The binder covers a mostly helical face of the serine/threonine-protein kinase RsbW, where leucine and methionine side chains lie among acidic and basic residues, with a loop phenylalanine nearby.

Target sequence: MDQPRMTLRLPPGTEDVARLLDEVEAFAEQAEIPTALAMRLALVAEELAANVVMHGTGAGFFAFTATVTEAGVAIAFEDDGPEFDPLAAPAAHTEEGVDSREVGGLGLHLLRKMTRDASWERRAGVNRLTCLLPREF

Starting minibinder, 65 residues: NLSEPDRKREERHRRWRAYLASLKIQLAEQKEAYRNSGDGAEKAHIQENIEIIQSIIAYLYAQLP

Predicted complex (target, then binder):
């Protein structure tokens, strides 16, 4: 028997971010993910997909995979937009607190704080991020 | 008359506002725990929690109408 898992591939539109969030919420309920973890999962999904919509000029898709494990929710996210490493995005230059003027960087800082074992790679025109969302902070 | 996508978005925002309210309570509790701790490693862990909670609160404020 496999661990509870969802995979969704969508074109990068505003309505498609909403579709992703609907599916993440349905998945969390069906897989009986605890409420606090489910809320954090939805925030991660929203941030990753919204970045493709806002910054993924020319992207044809994004893909989101979530797998429930004993350690938490293993996440994989892919898009075929321009090269963009969300783990390297200006952490050293934007760590000025919540008063910082960077747009979109707040969500990426949150993503990095909430996840563990994050890894990013670019291969054959596809950005791929993997990380673990732990059950507790 | 709200469409189904609009209903789902409003429902999601309502859940996020409830989460925000609970995070404010958790933040106050963590700050109190920090003040009452006499152990450096424990204080460092509590401070990490405080920073995560503050970041989620800030993100939710930016996302909610």
């Amino acid at each position: 028997m496999d661990q509870p898992r969802m995979t969704l591939r969508l074109p990068p539109g505003t309505e498609d971010v909403a579709r992703l969030l609907d599916e993440v919420e349905a998945f969390a309920e069906q897989a009986e993910i605890p409420t606090a973890l489910a809320m954090r999962l939805a925030l991660v999904a929203e941030e990753l997909a919204a970045n493709v919509v806002m910054h993924g000029t020319g992207a044809g898709f994004f893909a989101f995979t979530a797998t429930v494990t004993e350690a938490g929710v293993a996440i994989a996210f892919e898009d075929d937009g321009p090269e963009f490493d969300p783990l390297a995005a200006p952490a050293a230059h934007t760590e000025e607190g919540v008063d910082s003027r960077e747009v979109g960087g707040l969500g990426l800082h949150l993503l990095r704080k909430m996840t563990r074992d994050a890894s990013w790679e670019r291969r054959a025109g596809v950005n791929r991020l993997t990380c673990l969302l732990p059950r507790e902070f | 008359n709200l469409s189904e996508p609009d209903r789902k978005r409003e429902e999601r925002h309502r859940r996020w506002r409830a989460y925000l309210a609970s995070l404010k309570i958790q933040l106050a509790e963590q700050k109190e725990a920090y003040r009452n701790s006499g152990d450096g490693a424990e204080k460092a862990h509590i401070q990490e929690n405080i920073e995560i909670i503050q970041s989620i609160i800030a993100y939710l404020y930016a996302q909610l109408p």

All structures and binding effects here are predicted by computation, not measured in a laboratory.

The binder meets RsbW with two helices, the first bearing R12, R15, W16 and Y19, and the second E51, I52, I53, I56 and Y59. Replacements are always in the binder. Each variant is built from and compared with the reference, the best design so far, beginning with the starting design.

Q: Y19->M and I56->L replace a tyrosine resting on target M39 and an isoleucine against target L110, M114 and F137. Where does predicted binding stand relative to the reference?

A: Behind the reference. M19 keeps target M39 and adds A36, while L56 has the same partners as before. These contacts do not explain the decline.

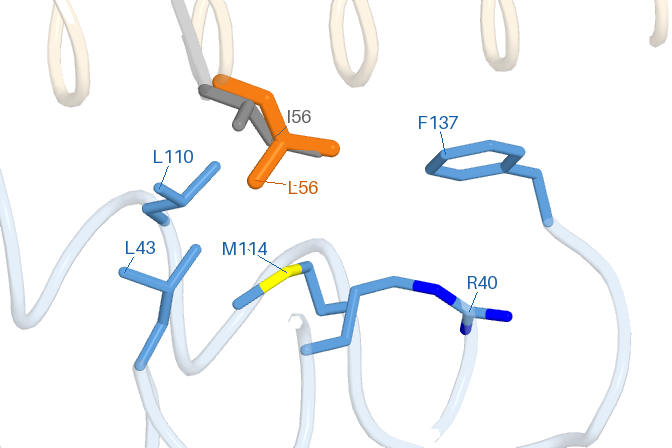
I56->L near target L110, M114 and F137, with the old side chain gray, the new one orange and target residues blue. These views use one predicted model apiece and draw its polar contacts as dashes; the text counts only contacts that most of the models share.

Q: Binder R12 lies on target L21 and forms salt bridges with D22 and E25, while binder R15 also pairs with E25. Do R12->Y and R15->Y reduce predicted binding?

A: Yes, they reduce it. Y12 keeps only target L21, and Y15 grazes the surface. The binder shifts, its N49 reaching target F137 and its E51 leaving target K113. Neutral tyrosines probably suit this acidic patch less well than arginines.

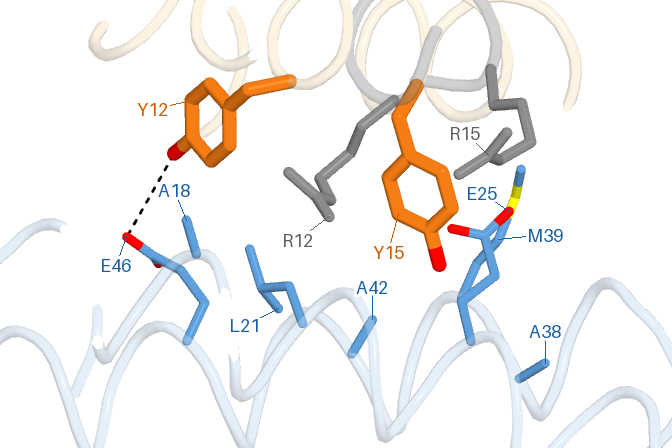
R12->Y and R15->Y near target L21, E25 and M39.

Q: R12->K shortens the side chain serving target L21, D22 and E25, and Q63->I changes a second-helix residue that brushes target E46. Is this variant expected to bind worse?

A: Yes, worse. K12 leaves the old partners to pair with target E46, and I63 skims target V103. Positive charge alone may not suffice at position 12, though neither replacement is tested separately.

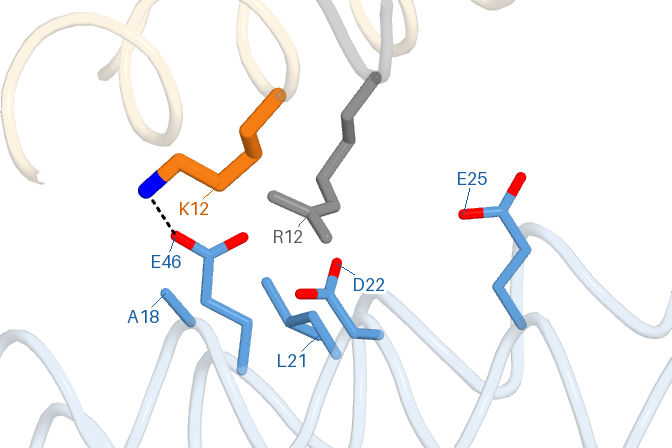
R12->K near target L21, D22, E25 and E46.

Q: I56->Q puts an amide where isoleucine meets target L110, M114 and F137. Where does this variant stand in modelled binding?

A: Far ahead, and it becomes the reference. Q56 keeps target L110 and M114 and trades F137 for R40 and L43. Binder I53 also leaves F137, but binder K8 pairs with target D22, R12 hydrogen-bonds to the backbone of target A18, and W16 reaches target L21. Glutamine's length and polar tip may suit a spot where hydrophobic residues border an arginine.

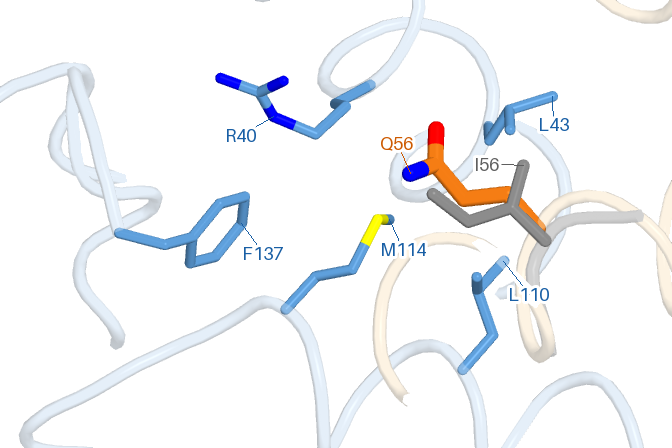
I56->Q near target R40, L43, L110, M114 and F137.

Q: Binder R15 pairs with target E25, W16 lies against target L21, M39, L43 and E46, and binder A33 has no steady partner. Do R15->P, W16->R and A33->M reduce computed binding?

A: Yes, they reduce it. P15 loses the salt bridge, R16 touches target M39 and pairs with E46, and M33 stays unengaged. Binder Q56 loses target L43. Proline may also strain the first helix.

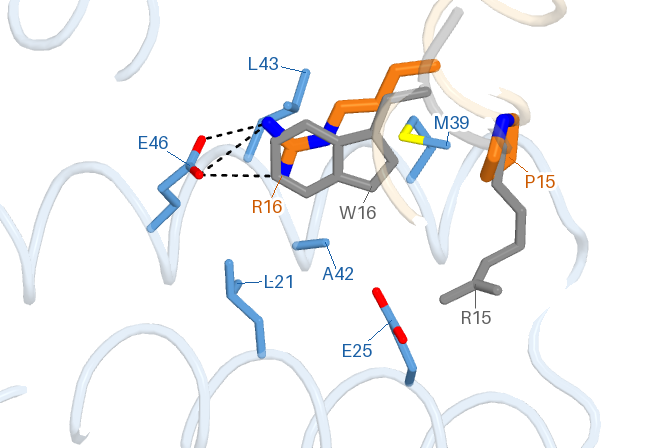
W16->R and R15->P near target E25, M39 and E46.

Q: W16->R, Y19->F and S55->W alter that same tryptophan, the tyrosine on target M39 and a second-helix serine on target L110. Is the variant predicted to bind worse?

A: Yes, far worse. R16 again pairs with target E46, F19 touches target A36 and M39, and W55 meets target L106 and H109 instead of L110. Binder K8 loses its salt bridge, R12 its backbone hydrogen bond, and Q56 its contact with target L43. Bulk at position 55 is a plausible cause, but it is not isolated.

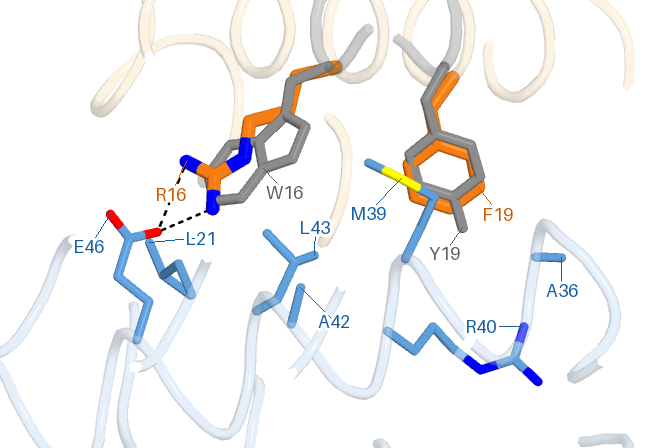
W16->R and Y19->F near target A36, M39 and E46.

Q: W16->R and S55->A replace the ring spanning target L21, M39, L43 and E46 and the serine on target L110. How does predicted binding compare with the reference?

A: It comes out ahead, and both replacements carry forward. R16 pairs with target E46, and A55 stays on target L110. Binder K8, R12 and Q56 suffer the same losses as in the previous variant, so those losses alone cannot decide the outcome. Small, helix-favoring alanine may suit the neighboring leucine.

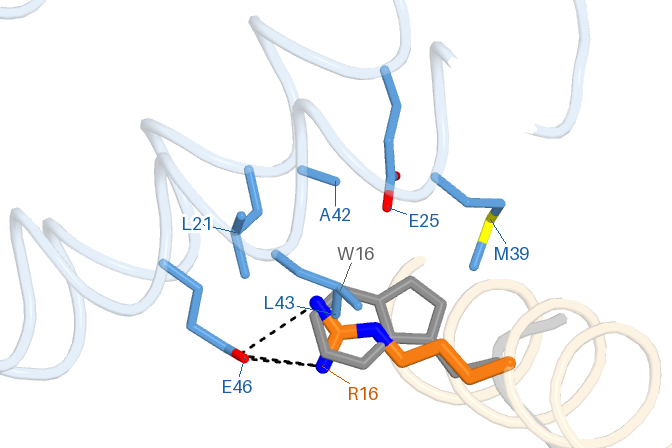
W16->R near target L21, M39, L43 and E46.

Q: Binder K8 and Q63 only graze target D22 and E46, respectively. Do K8->R and Q63->V reduce modelled binding?

A: No, it holds, and the reference stays. R8 forms a salt bridge with target D22, while V63 remains marginal. The added charge pair brings no evident net gain, perhaps because water competes for it.

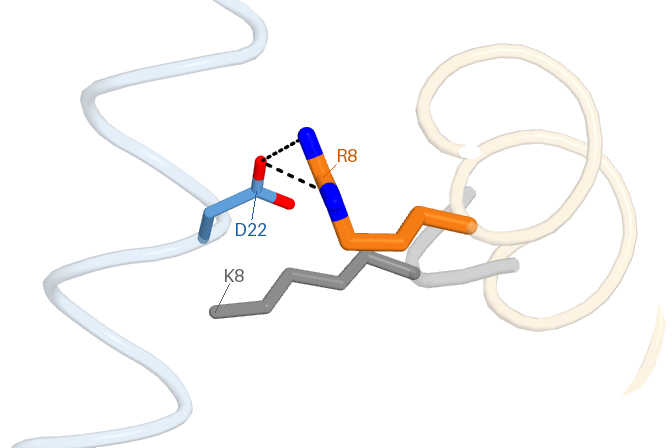
K8->R beside target D22.

Q: R16->W replaces the partner of target E46, while N49->L and Q63->V change residues lightly touching target F137 and E46. Is this variant expected to bind worse?

A: No, better, and it becomes the reference. W16 covers target L21, M39, L43 and E46 and hydrogen-bonds to E25. L49 and V63 remain peripheral. Binder Q56 regains target L43, and Y59 settles against target E47, hydrogen-bonding to its backbone. The broad indole ring plausibly helps, but cannot be given sole credit.

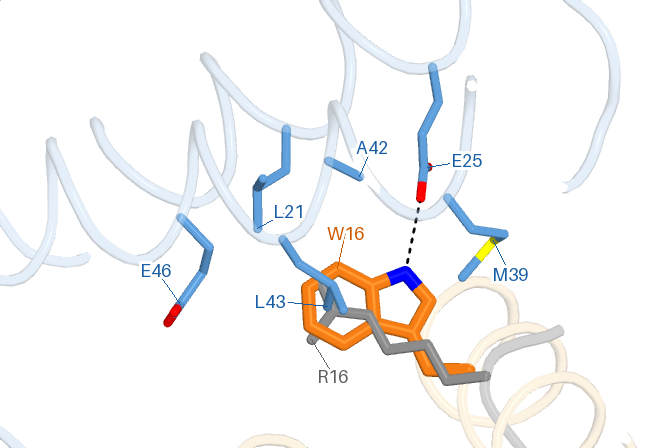
R16->W near target L21, E25, M39, L43 and E46.

Q: Y19->E, L49->V and I52->A change residues that respectively rest on target M39, brush F137, and contact K113 and F137. Where does computed binding stand?

A: Behind the reference. E19 touches target T35, A36 and M39, V49 and A52 both meet target F137, and binder L60 reaches target M39. However, binder W16 loses target L21, E25 and E46. Smaller side chains may seat the binder in a way that loosens the tryptophan.

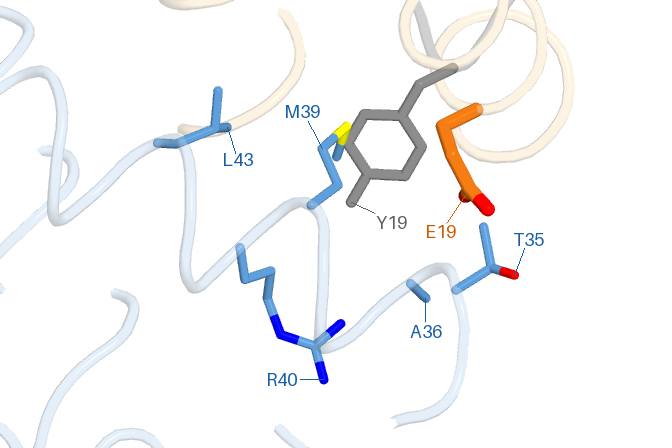
Y19->E near target T35, A36 and M39.

Q: Binder R15 pairs with target E25, Y19 lies on target M39, and I52 meets target K113 and F137. Do R15->K, Y19->I and I52->Y reduce predicted binding?

A: Yes, greatly. K15 pairs with target E29 instead, I19 touches target T35 and M39, and Y52 hydrogen-bonds to target R40 while contacting M114 and F137. The binder moves, its R12 and W16 leave target L21, and W16 loses its hydrogen bond. The new contacts apparently cannot make up for displacing the first helix.

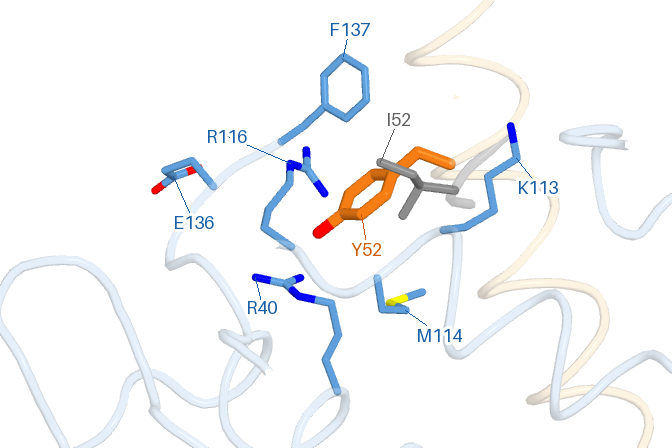
I52->Y near target R40, M114 and F137.

Q: Binder R12 engages target L21, D22 and E25, A55 meets target L110 and K113, and L60 rests on target L43. With R12->V, A55->G and L60->F, is binding expected to be worse?

A: Yes, far worse. The binder cannot be placed reliably, so no contacts explain the result. A lost salt bridge, a helix loosened by glycine and crowding by phenylalanine are all possibilities.

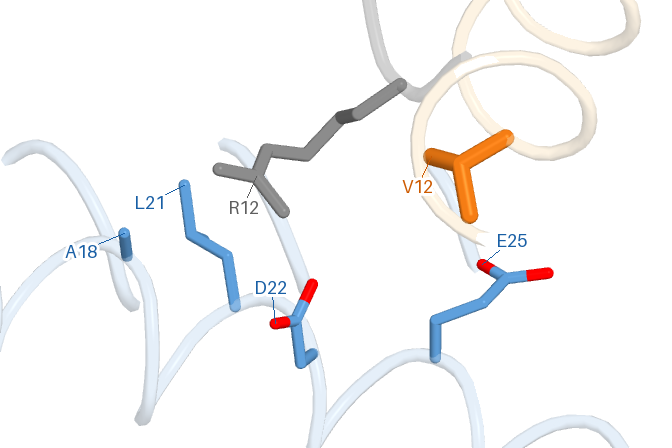
R12->V near target L21, D22 and E25.

Q: Binder R15 pairs with target E25, and Q56 contacts target R40, L43, L110 and M114. Binder Y59 lies among target L43, E47, G107 and L110, hydrogen-bonding to E46 and the E47 backbone. Where do R15->N, Q56->L and Y59->I leave predicted binding?

A: Far behind the reference. N15 loses the salt bridge, L56 keeps only target R40 and M114, and I59 keeps target L43 and E47 without hydrogen bonds. Binder W16 also loses target E25 and E46. Removing polar anchors from both helices probably contributes.

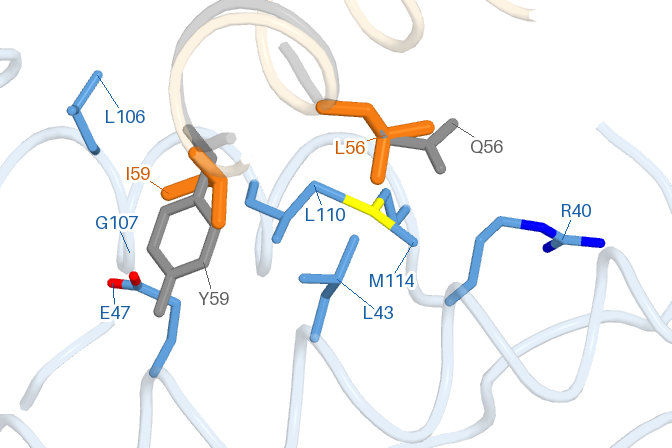
Y59->I and Q56->L near target R40, L43, E47 and M114.

Q: Binder R9, on the first helix, has no steady target contact. Does R9->T reduce computed binding?

A: No, it holds, and the reference is unchanged. T9 only skims target A18, suggesting that this position contributes little.

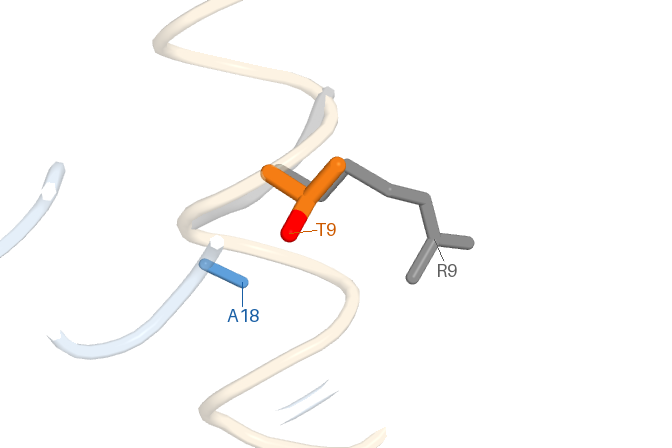
R9->T beside target A18.

Q: A18->E puts a charge at the binder's own position 18, a first-helix site with no lasting target contact. Is the variant predicted to bind worse?

A: No, about equally, and the replacement is not kept. E18 finds no partner either, which probably explains the tolerance.

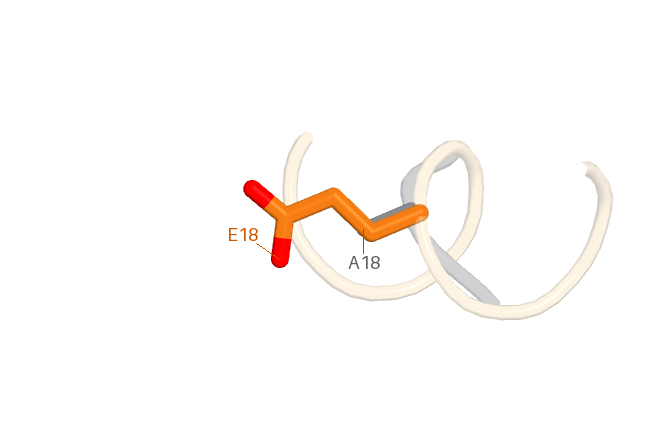
A18->E on the binder, with no target residue close enough to draw.

Q: W16->K, Y19->F and Y59->E change the aromatics that contact target L21, M39, L43 and L110 and hydrogen-bond to E25, E46 and the E47 backbone. Where does modelled binding stand?

A: Far behind the reference. No trustworthy arrangement of the complex emerges, so new contacts are unknown. Swapping large rings for charges over a hydrophobic surface is a likely cause.

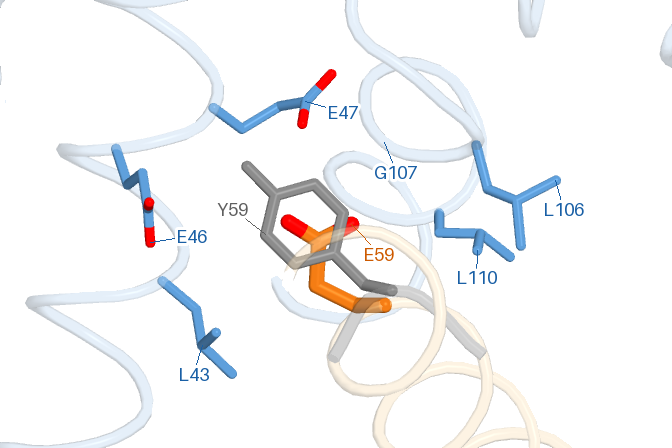
Y59->E near target L43, E46, E47 and L110.

The best design overall carries N49->L, S55->A, I56->Q and Q63->V, with W16 restored. It is predicted to bind far better than the start, through a confidently modelled interface.

Final sequence: NLSEPDRKREERHRRWRAYLASLKIQLAEQKEAYRNSGDGAEKAHIQELIEIIQAQIAYLYAVLP

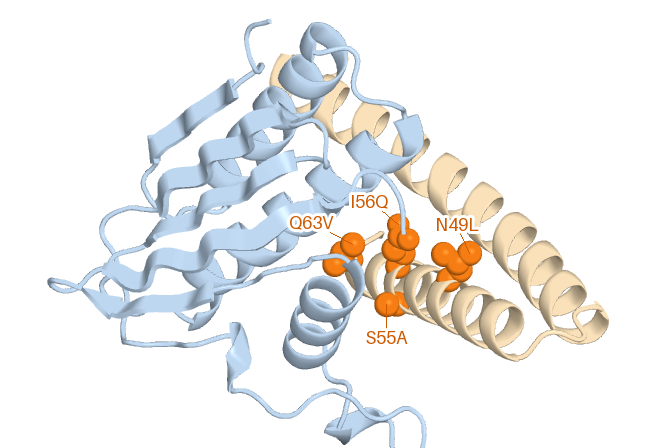
The final complex, with the target pale blue, the binder pale orange and side chains that differ from the start as orange spheres.

On the binder's first helix, the predictions favor arginines at 12 and 15 facing target D22 and E25, and tyrosine at 19 on target M39. Tryptophan at 16 spans target L21, M39 and L43, although arginine is workable there in one combination.

On the second helix, they favor glutamine at 56, the only replacement shown to help by itself. They also favor a small residue at 55 against target L110, isoleucine at 52 on target F137, leucine at 60 on target L43, and tyrosine at 59 for both its ring and its hydrogen bonds. Binder E48 and E51 complement target R116 and K113, while binder positions 8, 9 and 18 appear tolerant.

The predictions disfavor replacing the arginines at 12 and 15, putting proline or glycine in the contacting helices, adding bulk at 52 or 55, and removing the ring at 59. Each of these warnings rests on variants with several replacements at once.